# Changing a nanobody against a SnoaL-like protein from Roseateles

The target was a SnoaL-like protein from Roseateles, or possibly a single domain of it.

Target sequence: MMKPISQTDRHVEVVQRYLSRLEASDVEAITALFSPKAKIYSPFLGWMDPRPFFIKVREASGQSRIETLDILVSAHGGPRAIAYFIYHWQLKDGGDVHFNCVDVFDFDADGLIDCMTIMYDTHPVRAQVGSKYG

The binder was a 122-residue nanobody, numbered here sequentially along the chain rather than by an antibody scheme.

Starting sequence: QVQLVESGGGSAQPGGSLRLSCAVSGSISNIIALGWFRQAPGKQRELVARIFSFFGPTNYADSVKGRFTISRDNGWNTVYLQSNSLKPEDSAVYYCNVLQLGAGGAGSDSYWGQGTQVTVSS

Folding the sequences together gives this model.
Amino acid sequence: MMKPISQTDRHVEVVQRYLSRLEASDVEAITALFSPKAKIYSPFLGWMDPRPFFIKVREASGQSRIETLDILVSAHGGPRAIAYFIYHWQLKDGGDVHFNCVDVFDFDADGLIDCMTIMYDTHPVRAQVGSKYG
Amino acid sequence: QVQLVESGGGSAQPGGSLRLSCAVSGSISNIIALGWFRQAPGKQRELVARIFSFFGPTNYADSVKGRFTISRDNGWNTVYLQSNSLKPEDSAVYYCNVLQLGAGGAGSDSYWGQGTQVTVSS
Repeated sequence: MMKPISQTDRHVEVVQRYLSRLEASDVEAITALFSPKAKIYSPFLGWMDPRPFFIKVREASGQSRIETLDILVSAHGGPRAIAYFIYHWQLKDGGDVHFNCVDVFDFDADGLIDCMTIMYDTHPVRAQVGSKYG
Repeated sequence: QVQLVESGGGSAQPGGSLRLSCAVSGSISNIIALGWFRQAPGKQRELVARIFSFFGPTNYADSVKGRFTISRDNGWNTVYLQSNSLKPEDSAVYYCNVLQLGAGGAGSDSYWGQGTQVTVSS
């Protein structure tokens, strides 16, 4: 029996589509999930518009794969979700890189992403420690 | 449009350390990656370490893992290579490199500094 889709269920579905479209490197399809006024925060680049940001991702990566670890929602029921995943890049120069990502999504009233905050560990020691424990 | 000036090279004893710096000027909004390559006499230029701008993965050559650390300042105007536990085989000219998104968002362009010599005595 199909139940009406809740706002939280819609946010989870948007994050699932984001991860699928990110894996495909489909800049237009990814950008369609974002509101026209949306911004992305990257610790390195600062605030970016979605389309230029995802063009950079496509140009840096070759074939990629997304390993979803979890999708989390706000305990307060607010318009926020979190994607926790491993991003696997096959670099255009033949190397392989993978890294854990946490993206925080804030949604507008229409269910579009109006802010995505990227969180990652920039400390080289943490990358080494991850290999030690992984 | 991007200009790169390396500094911090010099001589070291085996087991010593050097800190290389690269001053980056120009538009950093189009940068895909920042890093260091090196070239010893008679050898091809090889990657040492680089940082990608958007998700932040670092990429190290196997020969320097655990000994070298790449980092940058908050303004992204300076990129550093902390080179510890130096060995004679680390002797090379070290080049700063920027990989930048090409005009109109198509392709990528690579920019190089003039290089700084690192010499580790035997």

The site on the target brought together a helical stretch from Phe53 to Ala60, strand residues including Leu45, Tyr87, Trp89, Phe99 and Asp103, and loop residues such as Phe44 and Asp93. All structures and outcomes here came from computation, and none was measured. Each variant was made from, and compared with, the working design, meaning the best one up to that point.

## 1. R50T

Upon R50T, the complex was predicted to form less readily. The binder's Arg50, in CDR2, had made a salt bridge with the target's Asp93, and the variant had no reliable placement on the target. Threonine is short and uncharged, so losing that ion pair was the likely cause.

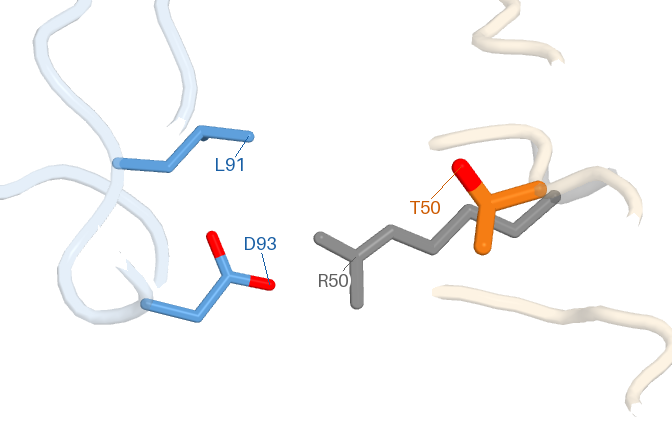
R50T overlaid on the earlier pose near the target's Leu91 and Asp93, with the old side chain gray, the new one orange and target residues blue. Dashes in these pictures mark polar contacts in a single prediction; the text goes by what most predictions agree on, which may be fewer bonds.

## 2. G105N

With G105N in the binder, predicted binding went down. Gly105, in CDR3, had only grazed the target's Ile55 and Glu59, and the model could not place the variant with confidence. Such light contacts explained little, though the loop may have needed glycine's flexibility or small size.

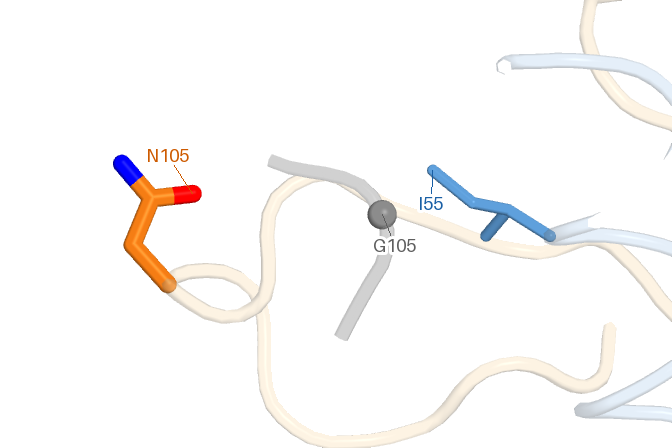
G105N overlaid on the earlier pose beside the target's Ile55.

## 3. A33S and F55N

The model suggested that A33S with F55N greatly hindered recognition of the target. Ala33, in CDR1, had no lasting contact, whereas Phe55, in CDR2, had nestled among the target's Phe53, Val57, Tyr87, Phe99, Cys101 and Ile118. No convincing complex emerged. A small polar amide would fill that largely hydrophobic pocket poorly, making F55N the likelier culprit, but the two changes were not separated.

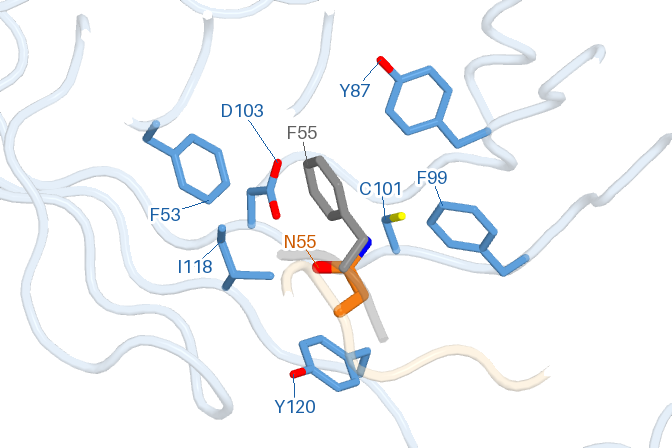
F55N overlaid on the earlier pose among target residues including Phe53, Tyr87, Phe99 and Ile118.

## 4. F52D

After F52D, the modelled interface was much less stable. The ring of Phe52, in CDR2, had rested against the target's Trp89 and Leu91, and the variant found no dependable position. Aspartate probably both removed that packing and put a charge where shedding water would be costly.

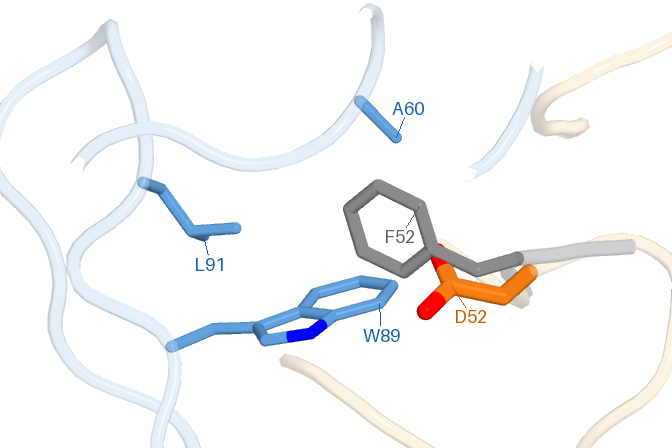
F52D overlaid on the earlier pose near the target's Ala60, Trp89 and Leu91.

## 5. F54K and G56V

The variant carrying F54K and G56V, both in CDR2, was predicted to associate far less readily than the working design. Phe54 had lain against the target's Phe53, Lys56, Val57, Ala60 and Trp89, with a backbone hydrogen bond to Ser42, while Gly56 had just brushed Tyr120. The new binding mode was unresolved. Lysine may have brought a charge into a greasy pocket, valine may have strained the loop, or both.

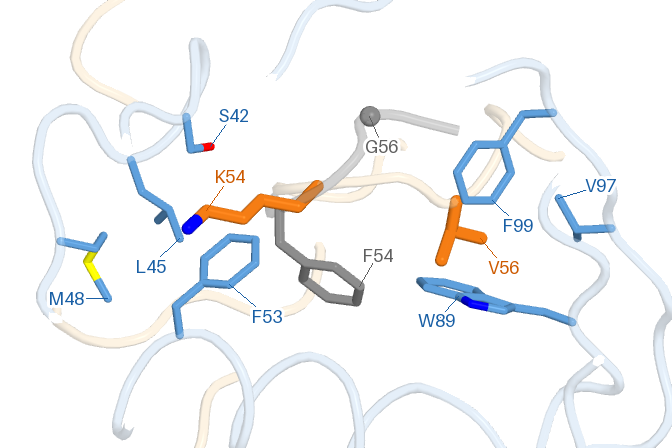
F54K and G56V overlaid on the earlier pose near target residues including Ser42, Phe53, Trp89 and Phe99.

## 6. F54G and F55Y

Judged against the working design, F54G with F55Y diminished predicted binding. The two binder phenylalanines had filled adjoining spaces lined by the target's Phe53 and Val57, and the variant could not be placed reliably. Glycine removed one ring entirely, while tyrosine kept the other and added a hydroxyl. The emptied space seemed the more probable problem, although this pair alone could not show that.

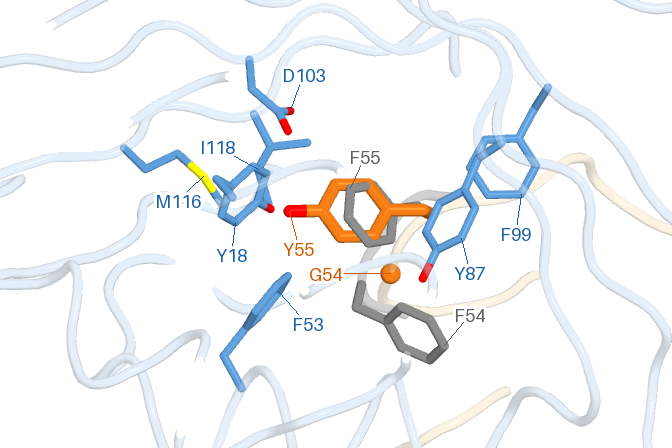
F55Y and F54G overlaid on the earlier pose near target residues including Phe53, Tyr87, Phe99 and Asp103.

## 7. R50G

Upon R50G, the modelled complex formed far less readily. Glycine left nothing to pair with the target's Asp93, and the binder's position became uncertain. Together with R50T, this pointed to a need for arginine's reach and charge. The steeper drop might have reflected a loosened backbone as well.

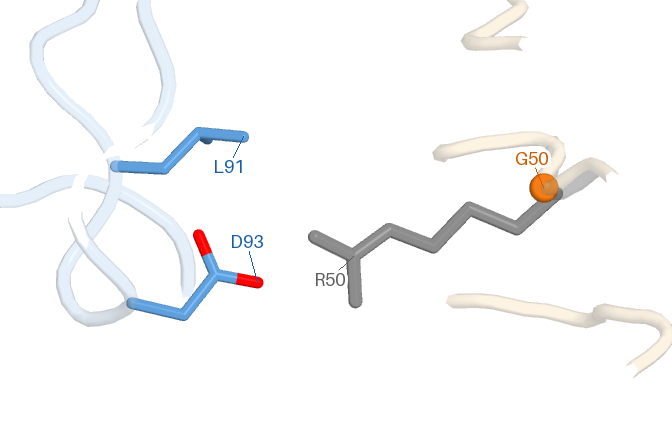
R50G overlaid on the earlier pose beside the target's Leu91 and Asp93.

## 8. L34P and G107Q

Making L34P and G107Q together lowered predicted binding. Leu34, in CDR1, had touched the target's Phe44, and the backbone of Gly107, in CDR3, had hydrogen-bonded to Glu59. The model gave no trustworthy arrangement for the variant. Proline lacks a backbone NH and can distort a strand, while glutamine allows fewer backbone shapes than glycine, so either could have been responsible.

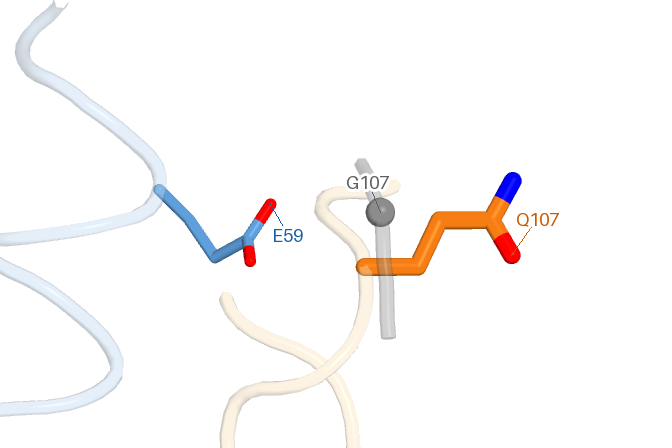
G107Q overlaid on the earlier pose next to the target's Glu59.

## 9. N30Q

Our model suggested that N30Q enhanced recognition of the target, and this variant became the working design. Asn30, in CDR1, had made a backbone hydrogen bond to the target's Lys56, which the longer Gln30 only skimmed. Elsewhere, the binder's Pro57 gained packing against Tyr120, and its Ser53 lost a backbone hydrogen bond to Ser42. These contacts did not readily explain the gain.

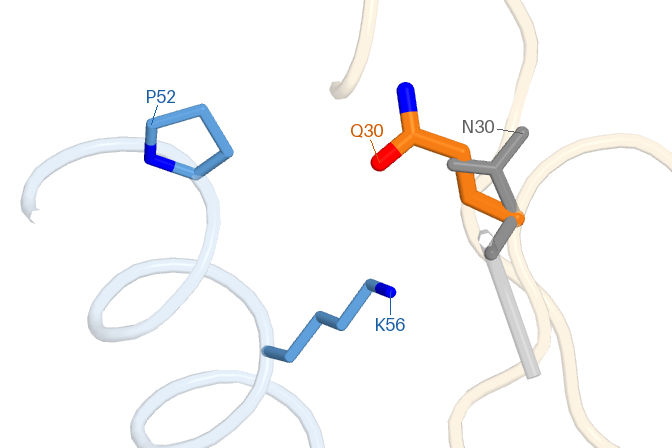
N30Q beside the target's Pro52 and Lys56.

## 10. S53N

The interface after S53N was predicted to be far less stable. Ser53, in CDR2, had sat against the target's Leu45, and the variant had no well-defined fit. Asparagine's larger polar group may have been a poor neighbor for leucine.

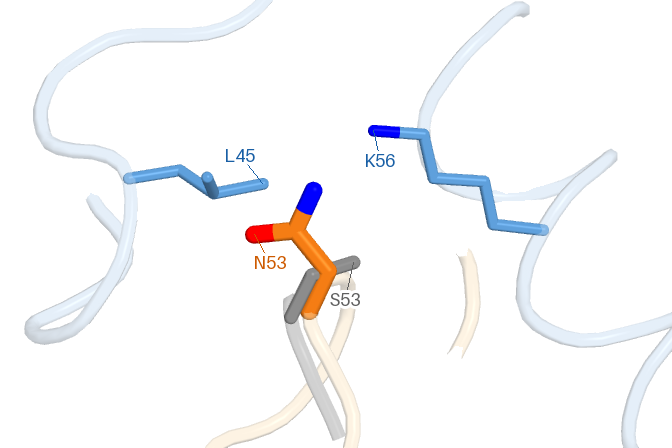
S53N overlaid on the earlier pose near the target's Leu45 and Lys56.

## 11. S53K

The S53K variant was expected to associate much less readily than the working design. Serine's contact with the target's Leu45 again gave way to an uncertain placement. A positive charge beside that leucine, and near the target's Lys56, was plausibly unwelcome.

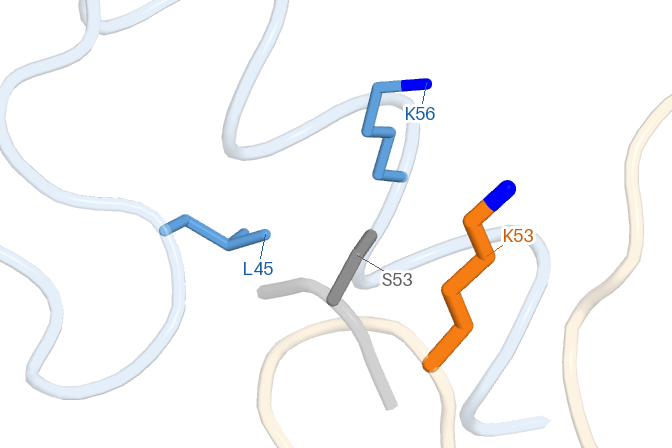
S53K with the target's Leu45 and Lys56.

## 12. P57M and S108N

Relative to the working design, P57M with S108N sharply reduced predicted binding. Pro57, in CDR2, had leaned on the target's Phe99 and Tyr120, while Ser108, in CDR3, had scarcely reached Glu59. No credible binding mode remained. Proline may have held CDR2 in shape as well as packing against the aromatic rings, but its loss was not tested alone.

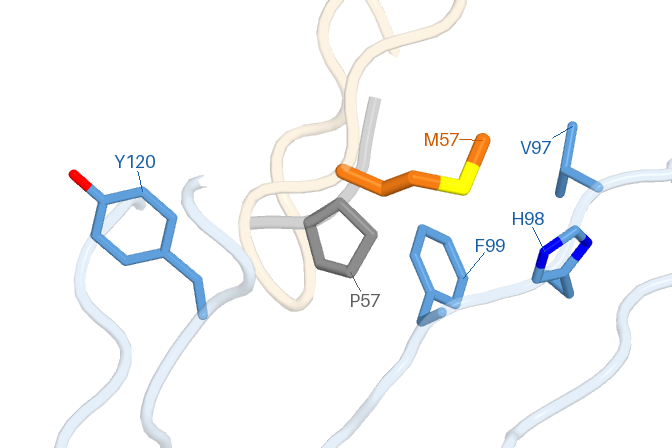
P57M near the target's Val97, His98, Phe99 and Tyr120.

## 13. S53F

Upon S53F, the complex was predicted to form about as readily as before, so the working design kept its serine. The new ring packed against the target's Leu45 as serine had, while the binder's Pro57 lost contact with Tyr120. Since a bulky ring was tolerated, the trouble with asparagine and lysine was probably their longer polar or charged side chains rather than size alone.

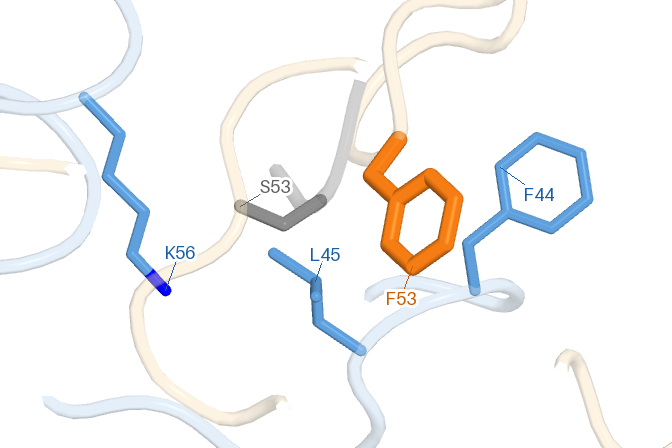
S53F near the target's Phe44, Leu45 and Lys56.

## 14. F54G

With F54G made on its own, predicted binding fell steeply. Phe54 had been packing against the target's Phe53, Lys56, Val57, Ala60 and Trp89, and the model could not settle on a complex without it. This isolated position 54 as important, most likely because glycine left a hydrophobic space empty.

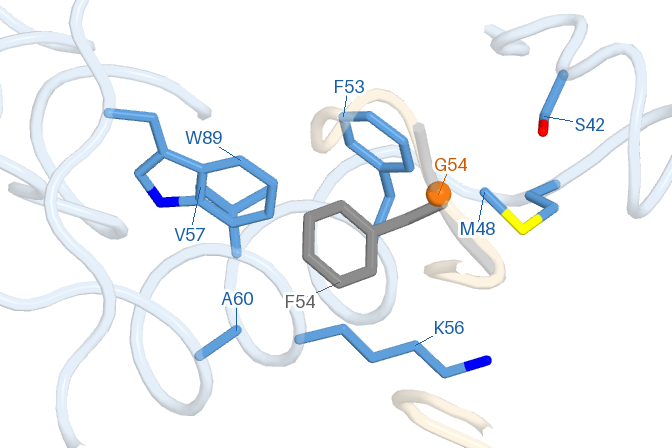
F54G overlaid on the earlier pose among target residues including Phe53, Lys56, Val57 and Trp89.

## 15. I32M

The model indicated that I32M severely hindered recognition. Ile32, in CDR1, had rested on the target's Lys56 in the working design, and the variant's placement was doubtful. Both side chains are hydrophobic, so isoleucine's compact, branched shape may have suited this spot better than a long, flexible methionine.

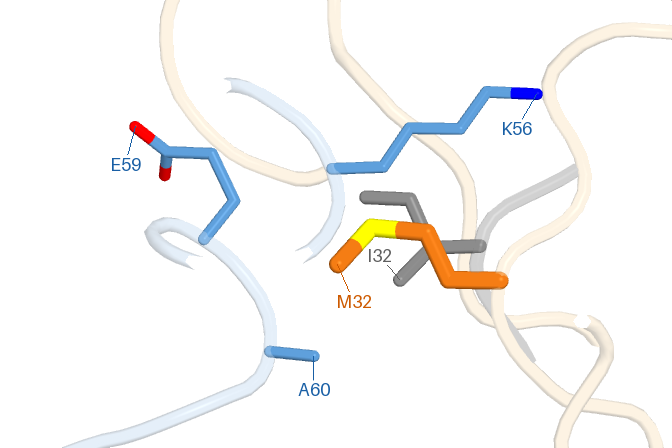
I32M beside the target's Lys56, Glu59 and Ala60.

## 16. F55Y and S110Q

After F55Y and S110Q, the modelled interface was more stable, and both changes were carried forward. Phe55 had contacted the target's Tyr87, Trp89, Phe99 and Ile118. Tyr55 kept Phe99 and Ile118, traded the others for Cys101 and Asp103, and hydrogen-bonded to Asp103. The binder's Pro57 lost its contact with Tyr120, and position 110, in CDR3, had no steady contact before or after.

A ring whose hydroxyl could satisfy a carboxylate was the likelier source of the gain, though it was not isolated. F55Y had also appeared in variant 6, where the accompanying F54G may have masked any benefit.

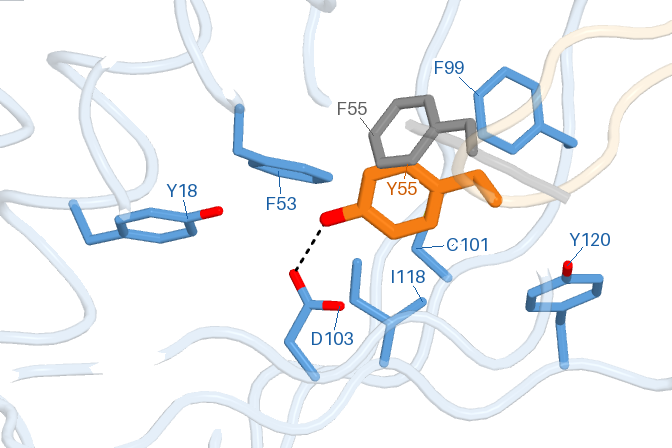
F55Y among target residues including Phe99, Cys101, Asp103 and Ile118.

## 17. F54I

The F54I variant was predicted to associate more readily, and it became the working design. Ile54 kept phenylalanine's contacts with the target's Phe53, Lys56, Val57 and Trp89, but not with Ala60. The binder's Ile28 and Ile31 gained backbone hydrogen bonds to Lys56. The pocket apparently needed hydrophobic bulk but not a ring, and the smaller side chain may have let CDR1 settle against the helix.

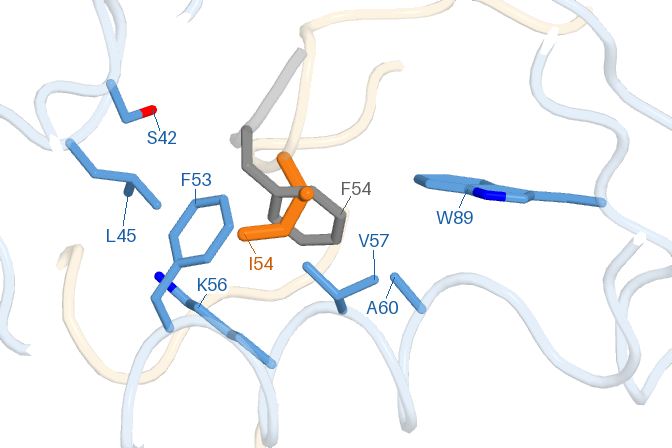
F54I among target residues including Phe53, Lys56, Val57 and Trp89.

## 18. I54S

Judged against the working design, I54S greatly diminished predicted binding, so isoleucine stayed. Its packing against the target's Phe53, Lys56, Val57 and Trp89 gave way to a complex the model could not define. Small, polar serine presumably left the pocket underfilled, much as glycine had.

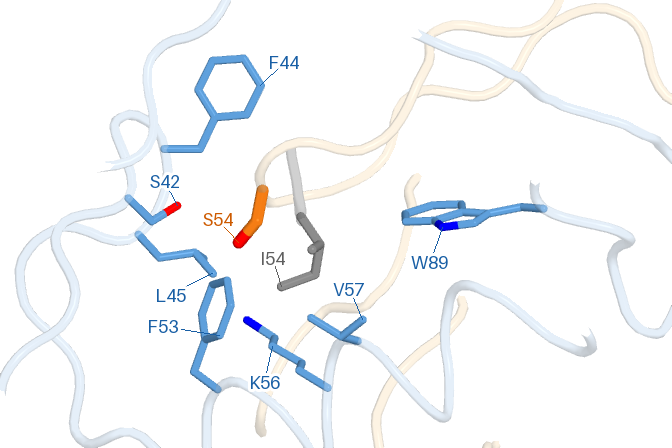
I54S overlaid on the earlier pose near target residues including Phe53, Lys56, Val57 and Trp89.

## The final design and what this target wants

The best design overall was variant 17, carrying N30Q, F54I, F55Y and S110Q. It was predicted to bind far better than the starting nanobody, with moderate confidence in its modelled interface.

Final sequence: QVQLVESGGGSAQPGGSLRLSCAVSGSISQIIALGWFRQAPGKQRELVARIFSIYGPTNYADSVKGRFTISRDNGWNTVYLQSNSLKPEDSAVYYCNVLQLGAGGAGSDQYWGQGTQVTVSS

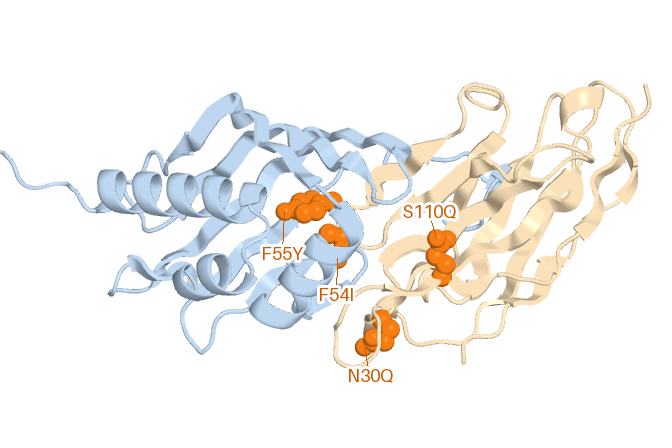
The whole final complex, with the target pale blue, the binder pale orange and side chains that differ from the start as orange spheres.

The predictions favored an interface centered on CDR2. Binder position 50 did best with arginine reaching the target's Asp93, and position 52 with a hydrophobic ring against Trp89 and Leu91. Position 54 called for a substantial nonpolar side chain beside Phe53 and Val57, with isoleucine ahead of phenylalanine. Position 55 appeared to suit an aromatic ring, probably best as a tyrosine bonded to Asp103. Proline at 57 seemed worth keeping, although it was changed only in a pair.

Around that core, the models preferred glutamine at 30, isoleucine at 32 and glycine at 105. In the final design, the CDR1 backbone hydrogen-bonded to the target's Lys56, and the untested framework residues Arg72 and Trp76 lay against Phe44.

The predictions argued against removing the arginine at 50, putting aspartate at 52, or shrinking 54 to glycine or serine. Position 53 tolerated serine or phenylalanine, but asparagine and lysine were best avoided.